Researcher: The target is a recombinase family protein from Eubacteriales.

Target sequence: MDKKVQKRIAFGYNRGFSNNIEINELQAMTVKLIYELYADGESMGSISARFESCSIPSPYNNPKWGKQAISKILSYERYIGDENYPKIIDEELINRVQRVRLEKAK

Starting binder: MREELARLLRELNREEPQKAARVFILMSHYARKSTRELRRKAAELLEFARASGSEKVEEIARLFIEEPDEAKEAFEEYLRSQ

The two are predicted to dock like this:
């Protein structure tokens, strides 16, 4: 019998004692920062550099964030929350980020 | 207020440096914005801190809500002294 392969928990969350999904406080603060800074016009590279200079750990426990790691967080829709995942980012902030992403894609 | 905020920031940075780094980045960002935007963000931080049980962050956020201009000045003085 193959062992069941567990999916990695999304950045911002922990798997709790009862196998429930809980907020990881520090990671959730990091997610909020990424959304807030980007929504106000800061580039993904600038956000990455700032986090690296402050020794804020990346999702892969890598000291370097990289633009793709920031982009992945900005595109993750589960942060709005559902019956299983607590909310980290409200709809207003997600909508602001979406507007910025569309403008930059033009 | 100035001495109280400086003590809270110093203690947060000493006791929970990873949390402090995130709070400092956030408040530095919003200190450059209008007083109303700073106060609004502090209110959001307060709610998050209460939900997370982060008492020192809650106290810091409350100071920015109650006296945003004074708290901003005290925060900037603290950062200059580091």
């Amino acid at each position: 019998m193959d062992k069941k392969v567990q999916k990695r928990i999304a950045f911002g969350y922990n798997r709790g004692f009862s196998n429930n999904i809980e907020i990881n406080e520090l990671q959730a603060m990091t997610v909020k920062l990424i959304y807030e800074l980007y929504a106000d016009g800061e580039s993904m590279g600038s956000i990455s550099a700032r986090f690296e200079s402050c020794s804020i750990p990346s999702p892969y426990n890598n000291p370097k964030w990289g633009k793709q790691a920031i982009s992945k967080i900005l595109s993750y829709e589960r942060y709005i929350g559902d019956e299983n995942y607590p909310k980290i980012i409200d709809e207003e902030l997600i909508n602001r980020v979406q507007r910025v992403r569309l403008e930059k894609a033009k | 207020m100035r001495e109280e905020l400086a003590r809270l920031l110093r203690e947060l940075n000493r006791e929970e440096p990873q949390k402090a780094a995130r709070v400092f980045i956030l408040m530095s960002h919003y200190a450059r914005k209008s007083t109303r935007e700073l106060r609004r963000k502090a209110a959001e931080l307060l709610e998050f801190a209460r939900a997370s049980g982060s008492e020192k962050v809650e106290e810091i956020a409350r100071l920015f809500i109650e006296e945003p201009d004074e708290a901003k000045e005290a925060f900037e003085e603290y950062l200059r002294s580091q």

Modeller: All structures and binding outcomes here come from prediction, not measurement.

Researcher: What does K33T do, in the binder's loop after helix 2?

Modeller: It is predicted to impair binding greatly. Binder Lys33 forms a salt bridge with target Asp40, and threonine, short and uncharged, cannot replace it. The variant has no reliable docked arrangement, which suggests that this charge pair helps position the binder.

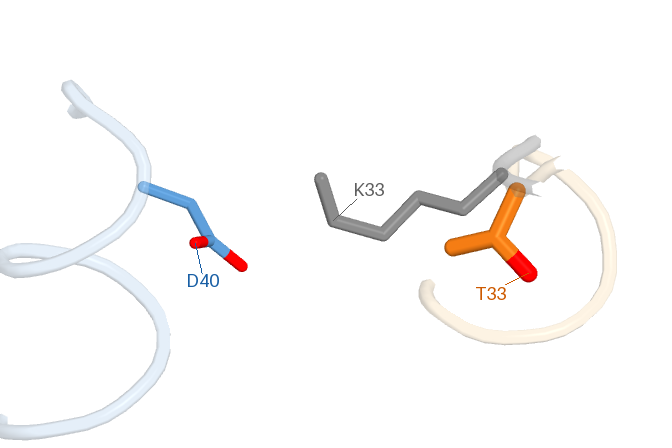
K33T overlaid on the earlier pose beside target Asp40, with the old side chain gray, the new one orange and target residues blue. In every panel, a dashed line is a polar contact in that particular model; the discussion ignores those that don't recur across predictions.

Researcher: And A21G+L26M, in helix 2?

Modeller: This is a far better predicted binder and becomes the running best. Binder Leu26 rests against target Leu33, whereas the longer, flexible methionine reaches target Met29. Binder position 21 grazes target Cys54 either way, and as glycine also brushes Ile56. The fit to this hydrophobic surface may improve, but neither edit can be credited alone.

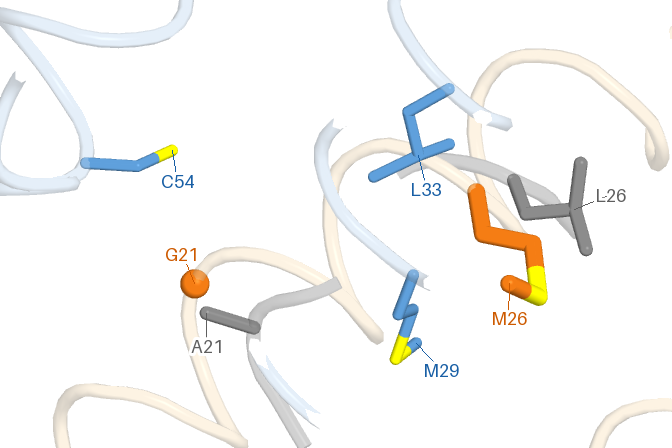
L26M and A21G with target Met29, Leu33 and Cys54.

Researcher: Next is K19G, in the same helix.

Modeller: It is predicted to bind worse than the running best. Binder Lys19 only skims target Leu26, and glycine makes no lasting contact. So small a loss explains little, though glycine may also loosen the helix.

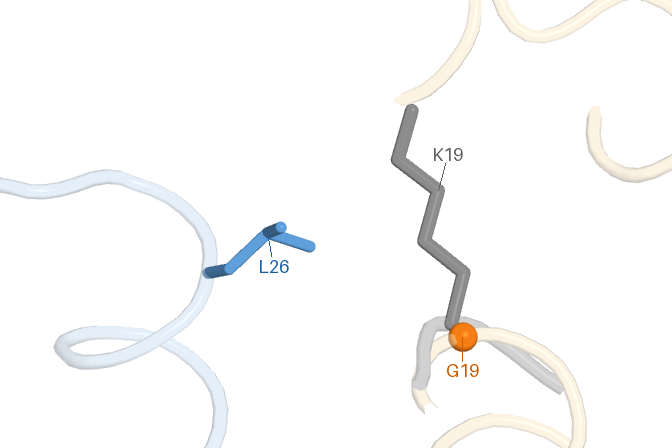
K19G with target Leu26.

Researcher: How does S28T+K33E fare?

Modeller: It underperforms badly in silico. The binder docks differently, with its Thr28 against target Leu33, where Ser28 had lightly touched target Arg50. Binder Glu33 loses the salt bridge and would be expected to repel target Asp40. That is a plausible cause, although the edits are not separated.

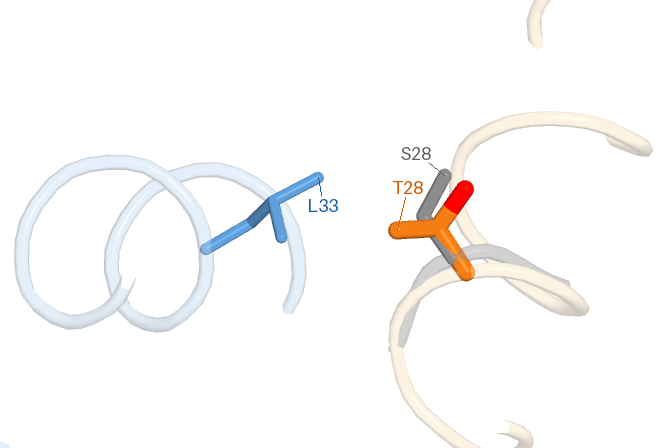
S28T with target Leu33, the old binder overlaid on the new pose.

Researcher: What about Q18Y+R22W+K33N?

Modeller: It is far inferior by the score. Binder Tyr18 adds target Ser55 to the Pro57 contact that glutamine makes. Binder Trp22 retains arginine's contacts with target Leu26, Met29 and Ile56 and a hydrogen bond to Thr30, but not the bond to the Leu26 backbone. Binder Asn33 gives up the salt bridge to target Asp40, a loss the aromatic rings apparently cannot offset.

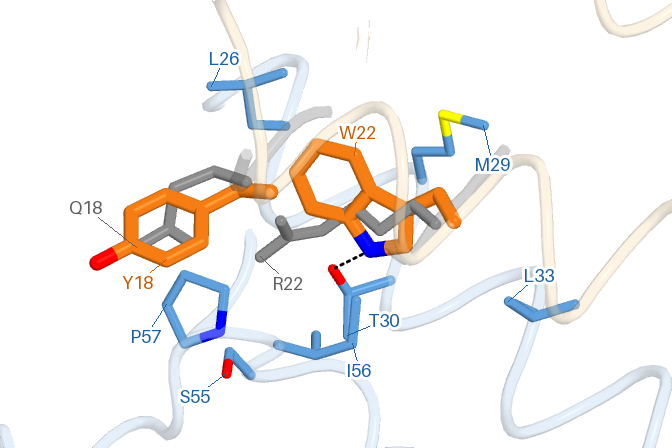
R22W and Q18Y with target Leu26, Met29, Thr30, Ser55, Ile56 and Pro57.

Researcher: And V23K+F24Y+A51V, across helices 2 and 3?

Modeller: That makes a much poorer predicted binder, with no trustworthy placement on the target. In the running best, binder Val23 and Phe24 just reach target Met29 and Cys54 respectively, and binder Ala51 sits against target Glu25. Added charge or bulk could disturb the binder's own helix packing, but these contacts identify no culprit.

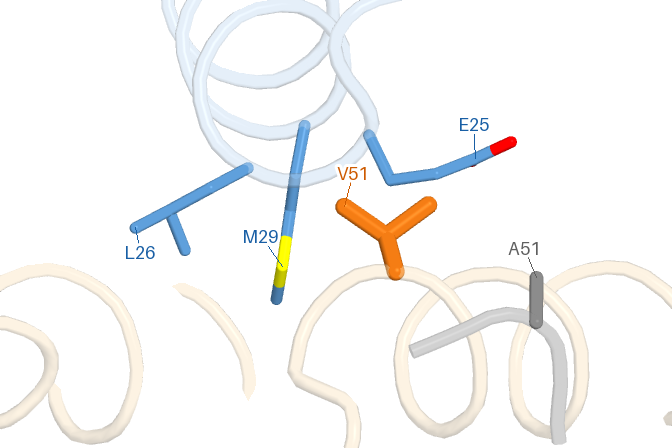
A51V overlaid on the earlier pose, with target Glu25, Leu26 and Met29.

Researcher: What happens with Q18K+R22P+E44N?

Modeller: Predicted binding is about unchanged, so the running best stays. Binder Lys18 trades target Pro57 for a faint touch on Leu26. Binder Pro22 keeps target Met29 and Ile56 without arginine's hydrogen bonds, and binder Asn44 removes a negative charge near target Glu36. Either those bonds matter little, or gains and losses cancel.

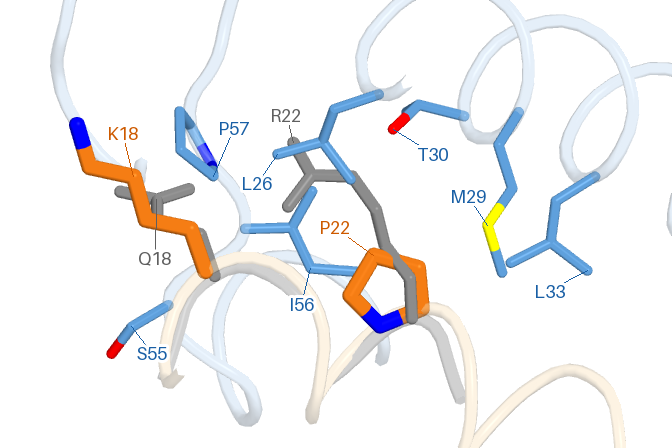
R22P and Q18K with target Leu26, Met29, Thr30, Ile56 and Pro57.

Researcher: How about Q18F+V23F+R32Q?

Modeller: It is predicted to bind much worse. Binder Phe18 lies against target Ser55 and Pro57, binder Phe23 hardly reaches target Met29, just as with valine, and binder Gln32 removes a positive charge near target Arg50. These changes look harmless or helpful, so the contacts leave the drop unexplained.

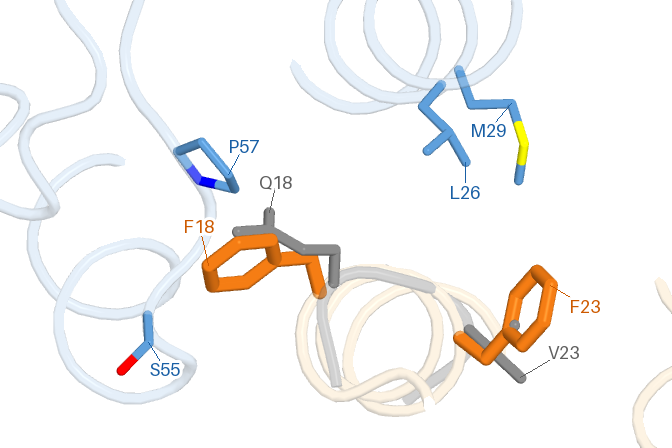
Q18F and V23F with target Leu26, Met29, Ser55 and Pro57.

Researcher: What does E44R do by itself, in helix 3?

Modeller: It is predicted to impair binding severely. Binder Arg44 does turn a like-charge pairing with target Glu36 into a salt bridge. However, binder Arg22 and Met26 both lose contact with target Met29, so the new charge pair may come at the expense of hydrophobic packing.

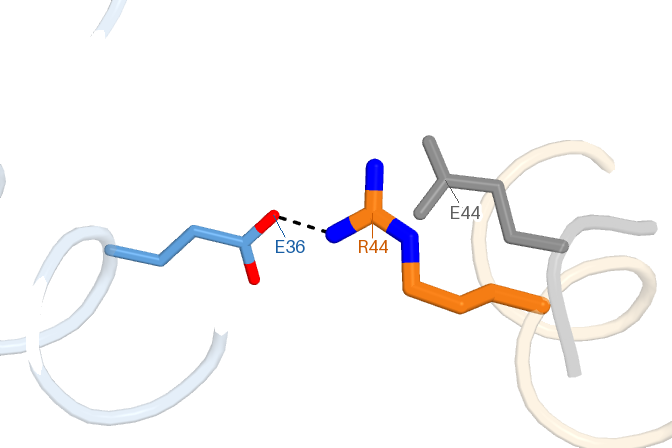
E44R with target Glu36.

Researcher: And E44Y+A51P, both in that helix?

Modeller: The variant is inferior by the score. Binder Tyr44 hydrogen-bonds to target Glu92, and binder position 51 shifts from target Glu25 to Lys32. Binder Met26 loses target Met29, binder Phe48 loses target Glu25, and binder Lys41 ends up near the like-charged target Arg96. Proline may distort the helix, but its effect is not isolated.

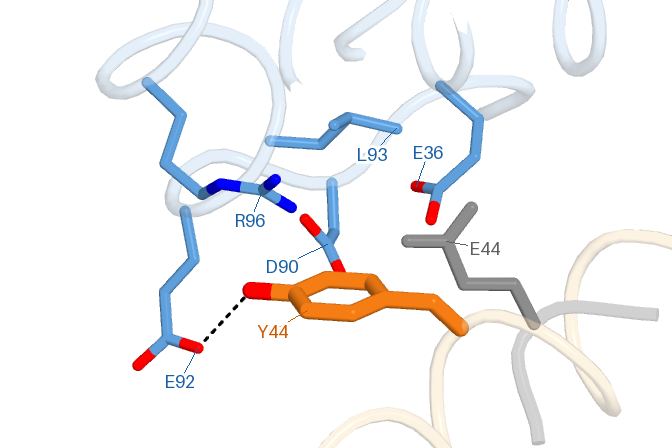
E44Y with target Glu36, Glu92 and Arg96, the old binder overlaid on the new pose.

Researcher: What comes of M26K+K33Y+F48H?

Modeller: It is a far poorer predicted binder, and no dependable complex emerges. In the running best, binder Met26 and Phe48 both cover target Met29, with Phe48 also meeting target Glu25 and Leu26. Lysine and histidine make that hydrophobic cover more polar, while binder Tyr33 lacks the charge to pair with target Asp40. Any of these could contribute.

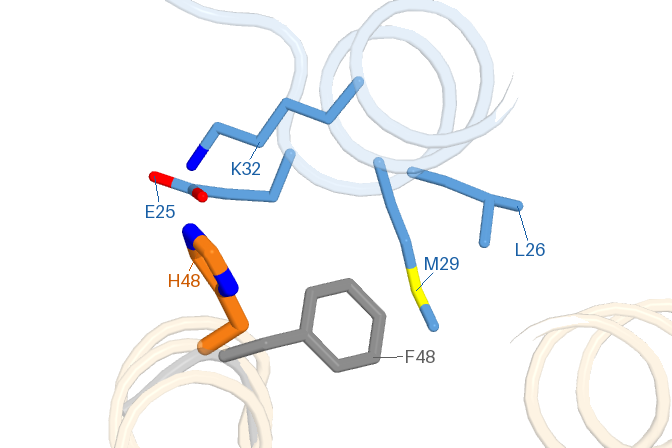
F48H overlaid on the earlier pose, with target Glu25, Leu26, Met29 and Lys32.

Researcher: And R22I alone, in helix 2?

Modeller: It outperforms the running best in silico and takes its place. Arginine's hydrogen bonds to target Thr30 and the Leu26 backbone disappear. Binder Ile22 nestles against target Thr30 and Ile56, and binder Ile25 now reaches Ile56 too. A compact hydrophobic group seems to suit this largely nonpolar patch better than a long, charged one.

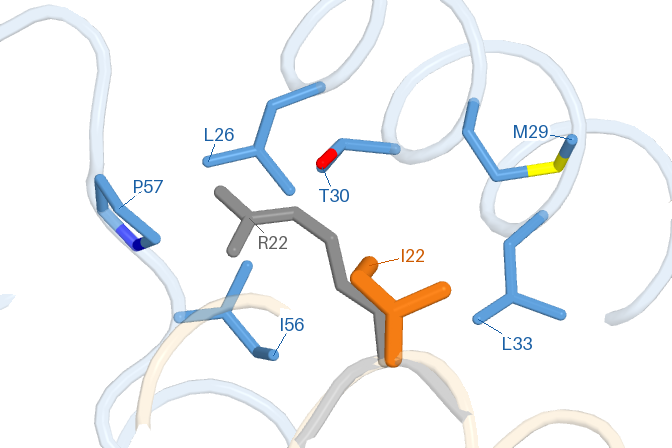
R22I with target Leu26, Met29, Thr30, Leu33 and Ile56.

Researcher: How does Q18K+Y30F+E44F compare?

Modeller: It is roughly level by the score and is not carried forward. Binder Lys18 keeps glutamine's contacts with target Leu26 and Pro57. Binder Phe30 still touches target Glu36 but lacks tyrosine's hydrogen bond, while binder Phe44 gains packing with target Lys32, Glu36 and Leu93. Binder Met26 and Phe48 lose contacts, so the effects may balance.

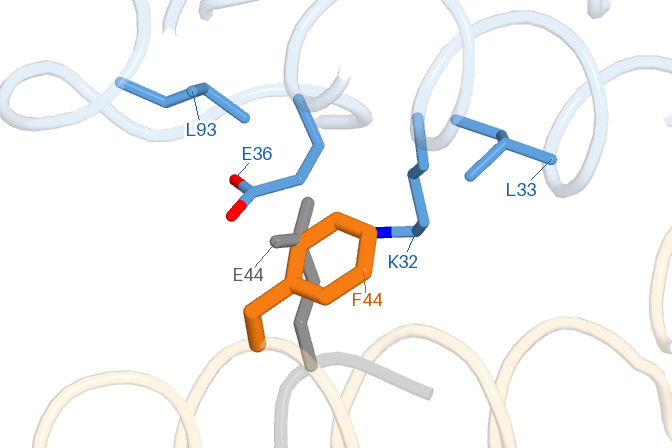
E44F with target Lys32, Leu33, Glu36 and Leu93, the old binder overlaid on the new pose.

Researcher: What about Q18L+K41Y?

Modeller: The pair is predicted to impair binding sharply. Binder Leu18 keeps target Pro57 but loses Leu26. In helix 3, binder Tyr41 only brushes target Glu36 and Asp40, where lysine forms a salt bridge with Glu36. Binder Ile22 also slides from target Thr30 and Ile56 to Leu26 and Met29. The lost bridge is a reasonable suspect, though never tested alone.

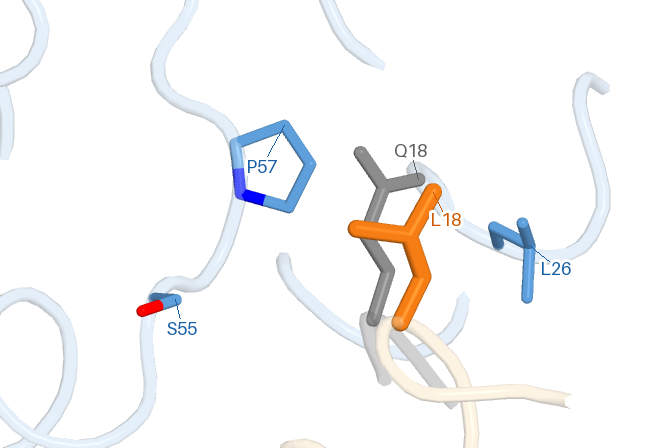
Q18L with target Leu26, Ser55 and Pro57.

Researcher: And I25N+E44Q?

Modeller: This variant is predicted to bind worse. Binder Ile25, in helix 2, fits among target Leu33, Arg50, Phe51, Cys54 and Ile56, whereas asparagine offers only a hydrogen bond to Arg50. Binder Gln44 sheds the charge near target Glu36 and meets Met29. Giving up the hydrophobic pocket is probably the greater cost.

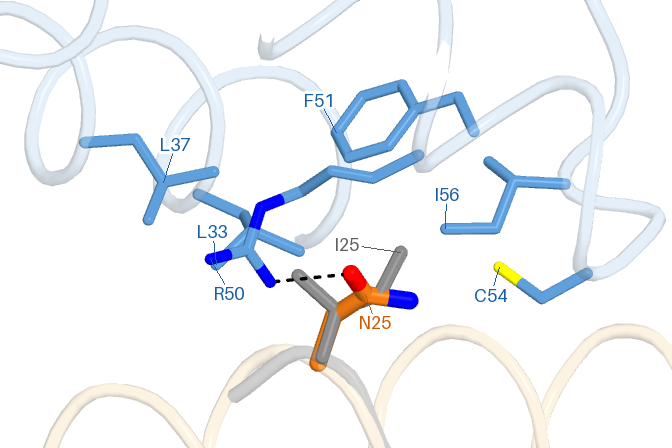
I25N with target Leu33, Arg50, Phe51, Cys54 and Ile56.

Researcher: What does I22E do?

Modeller: It underperforms in silico. Binder Glu22 keeps target Thr30 and Ile56, adds Met29 and hydrogen-bonds to Thr30, while binder Met26 loses target Leu33. As with arginine, a hydrogen bond may not repay the cost of putting a charge against nonpolar surface.

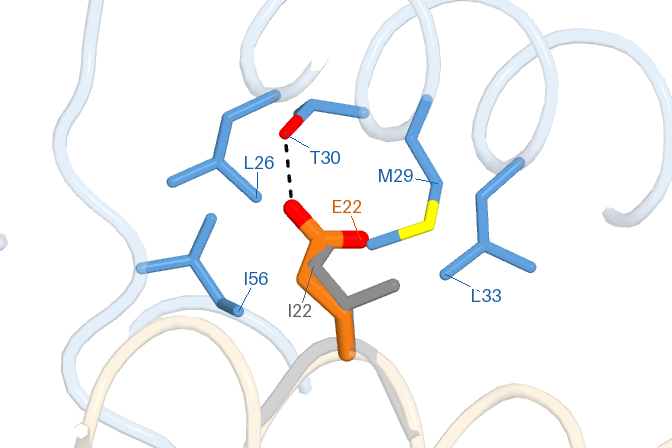
I22E with target Met29, Thr30, Leu33 and Ile56.

Researcher: And Q18G+I25V+S52V?

Modeller: It is superior by the score and becomes the running best. Binder Val25 keeps target Leu33, Phe51, Cys54 and Ile56, losing Arg50. Binder Gly18 only skirts the surface around target Pro57, and binder Val52, in helix 3, presses on target Glu25, which serine scarcely reaches. Binder Ile22 gains target Leu26, Met29 and Leu33. Smaller neighbours may let it settle closer, but no edit is isolated.

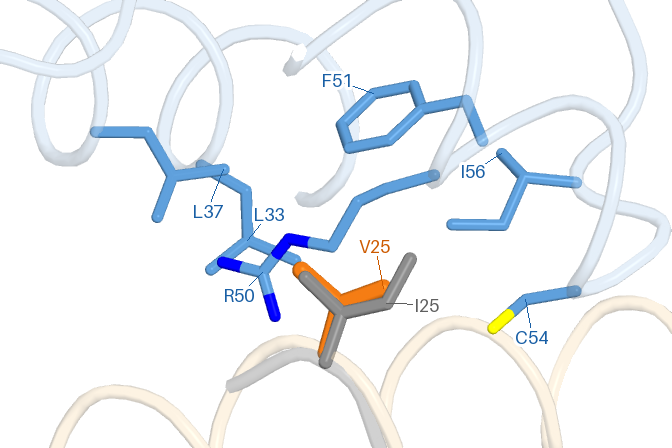
I25V with target Leu33, Arg50, Phe51, Cys54 and Ile56.

Researcher: Which design is best overall?

Modeller: That last variant, carrying Q18G+A21G+R22I+I25V+L26M+S52V. It is a far better predicted binder than the start, with a confidently modelled interface.

Final binder: MREELARLLRELNREEPGKAGIVFVMMSHYARKSTRELRRKAAELLEFARAVGSEKVEEIARLFIEEPDEAKEAFEEYLRSQ

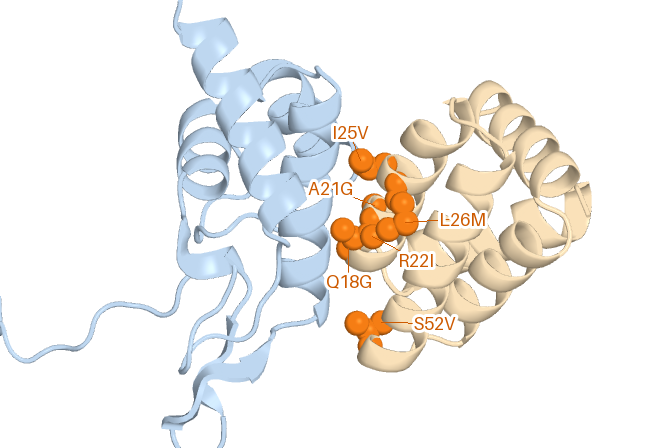
The final complex, with the target pale blue, the binder pale orange and side chains that differ from the start as orange spheres.

Researcher: So what does this target want from a binder?

Modeller: The predictions favor a hydrophobic centre with polar anchors alongside. Binder positions 22 and 25 suit compact, branched side chains such as isoleucine and valine, covering the target surface from Leu26 and Leu33 to Phe51, Cys54 and Ile56. Binder Met26 and Phe48 complete the nonpolar cover around target Met29.

Among the anchors, binder Lys33 has the clearest support, pairing with target Asp40, since every variant replacing it is predicted to bind far worse. The best design also keeps the salt bridge from binder Lys41 to target Glu36, and hydrogen bonds from binder Ser28, His29 and Tyr30 to target Arg50, Asp40 and Glu36 respectively.

The predictions argue against charge at binder position 22, glycine at 19 and arginine at 44. Less firmly, because the edits come in combinations, they disfavor polar residues at 25, 26 and 48, aromatic ones at 18, and losing Lys41. An extra hydrogen bond or salt bridge is not expected to help when it displaces the hydrophobic packing.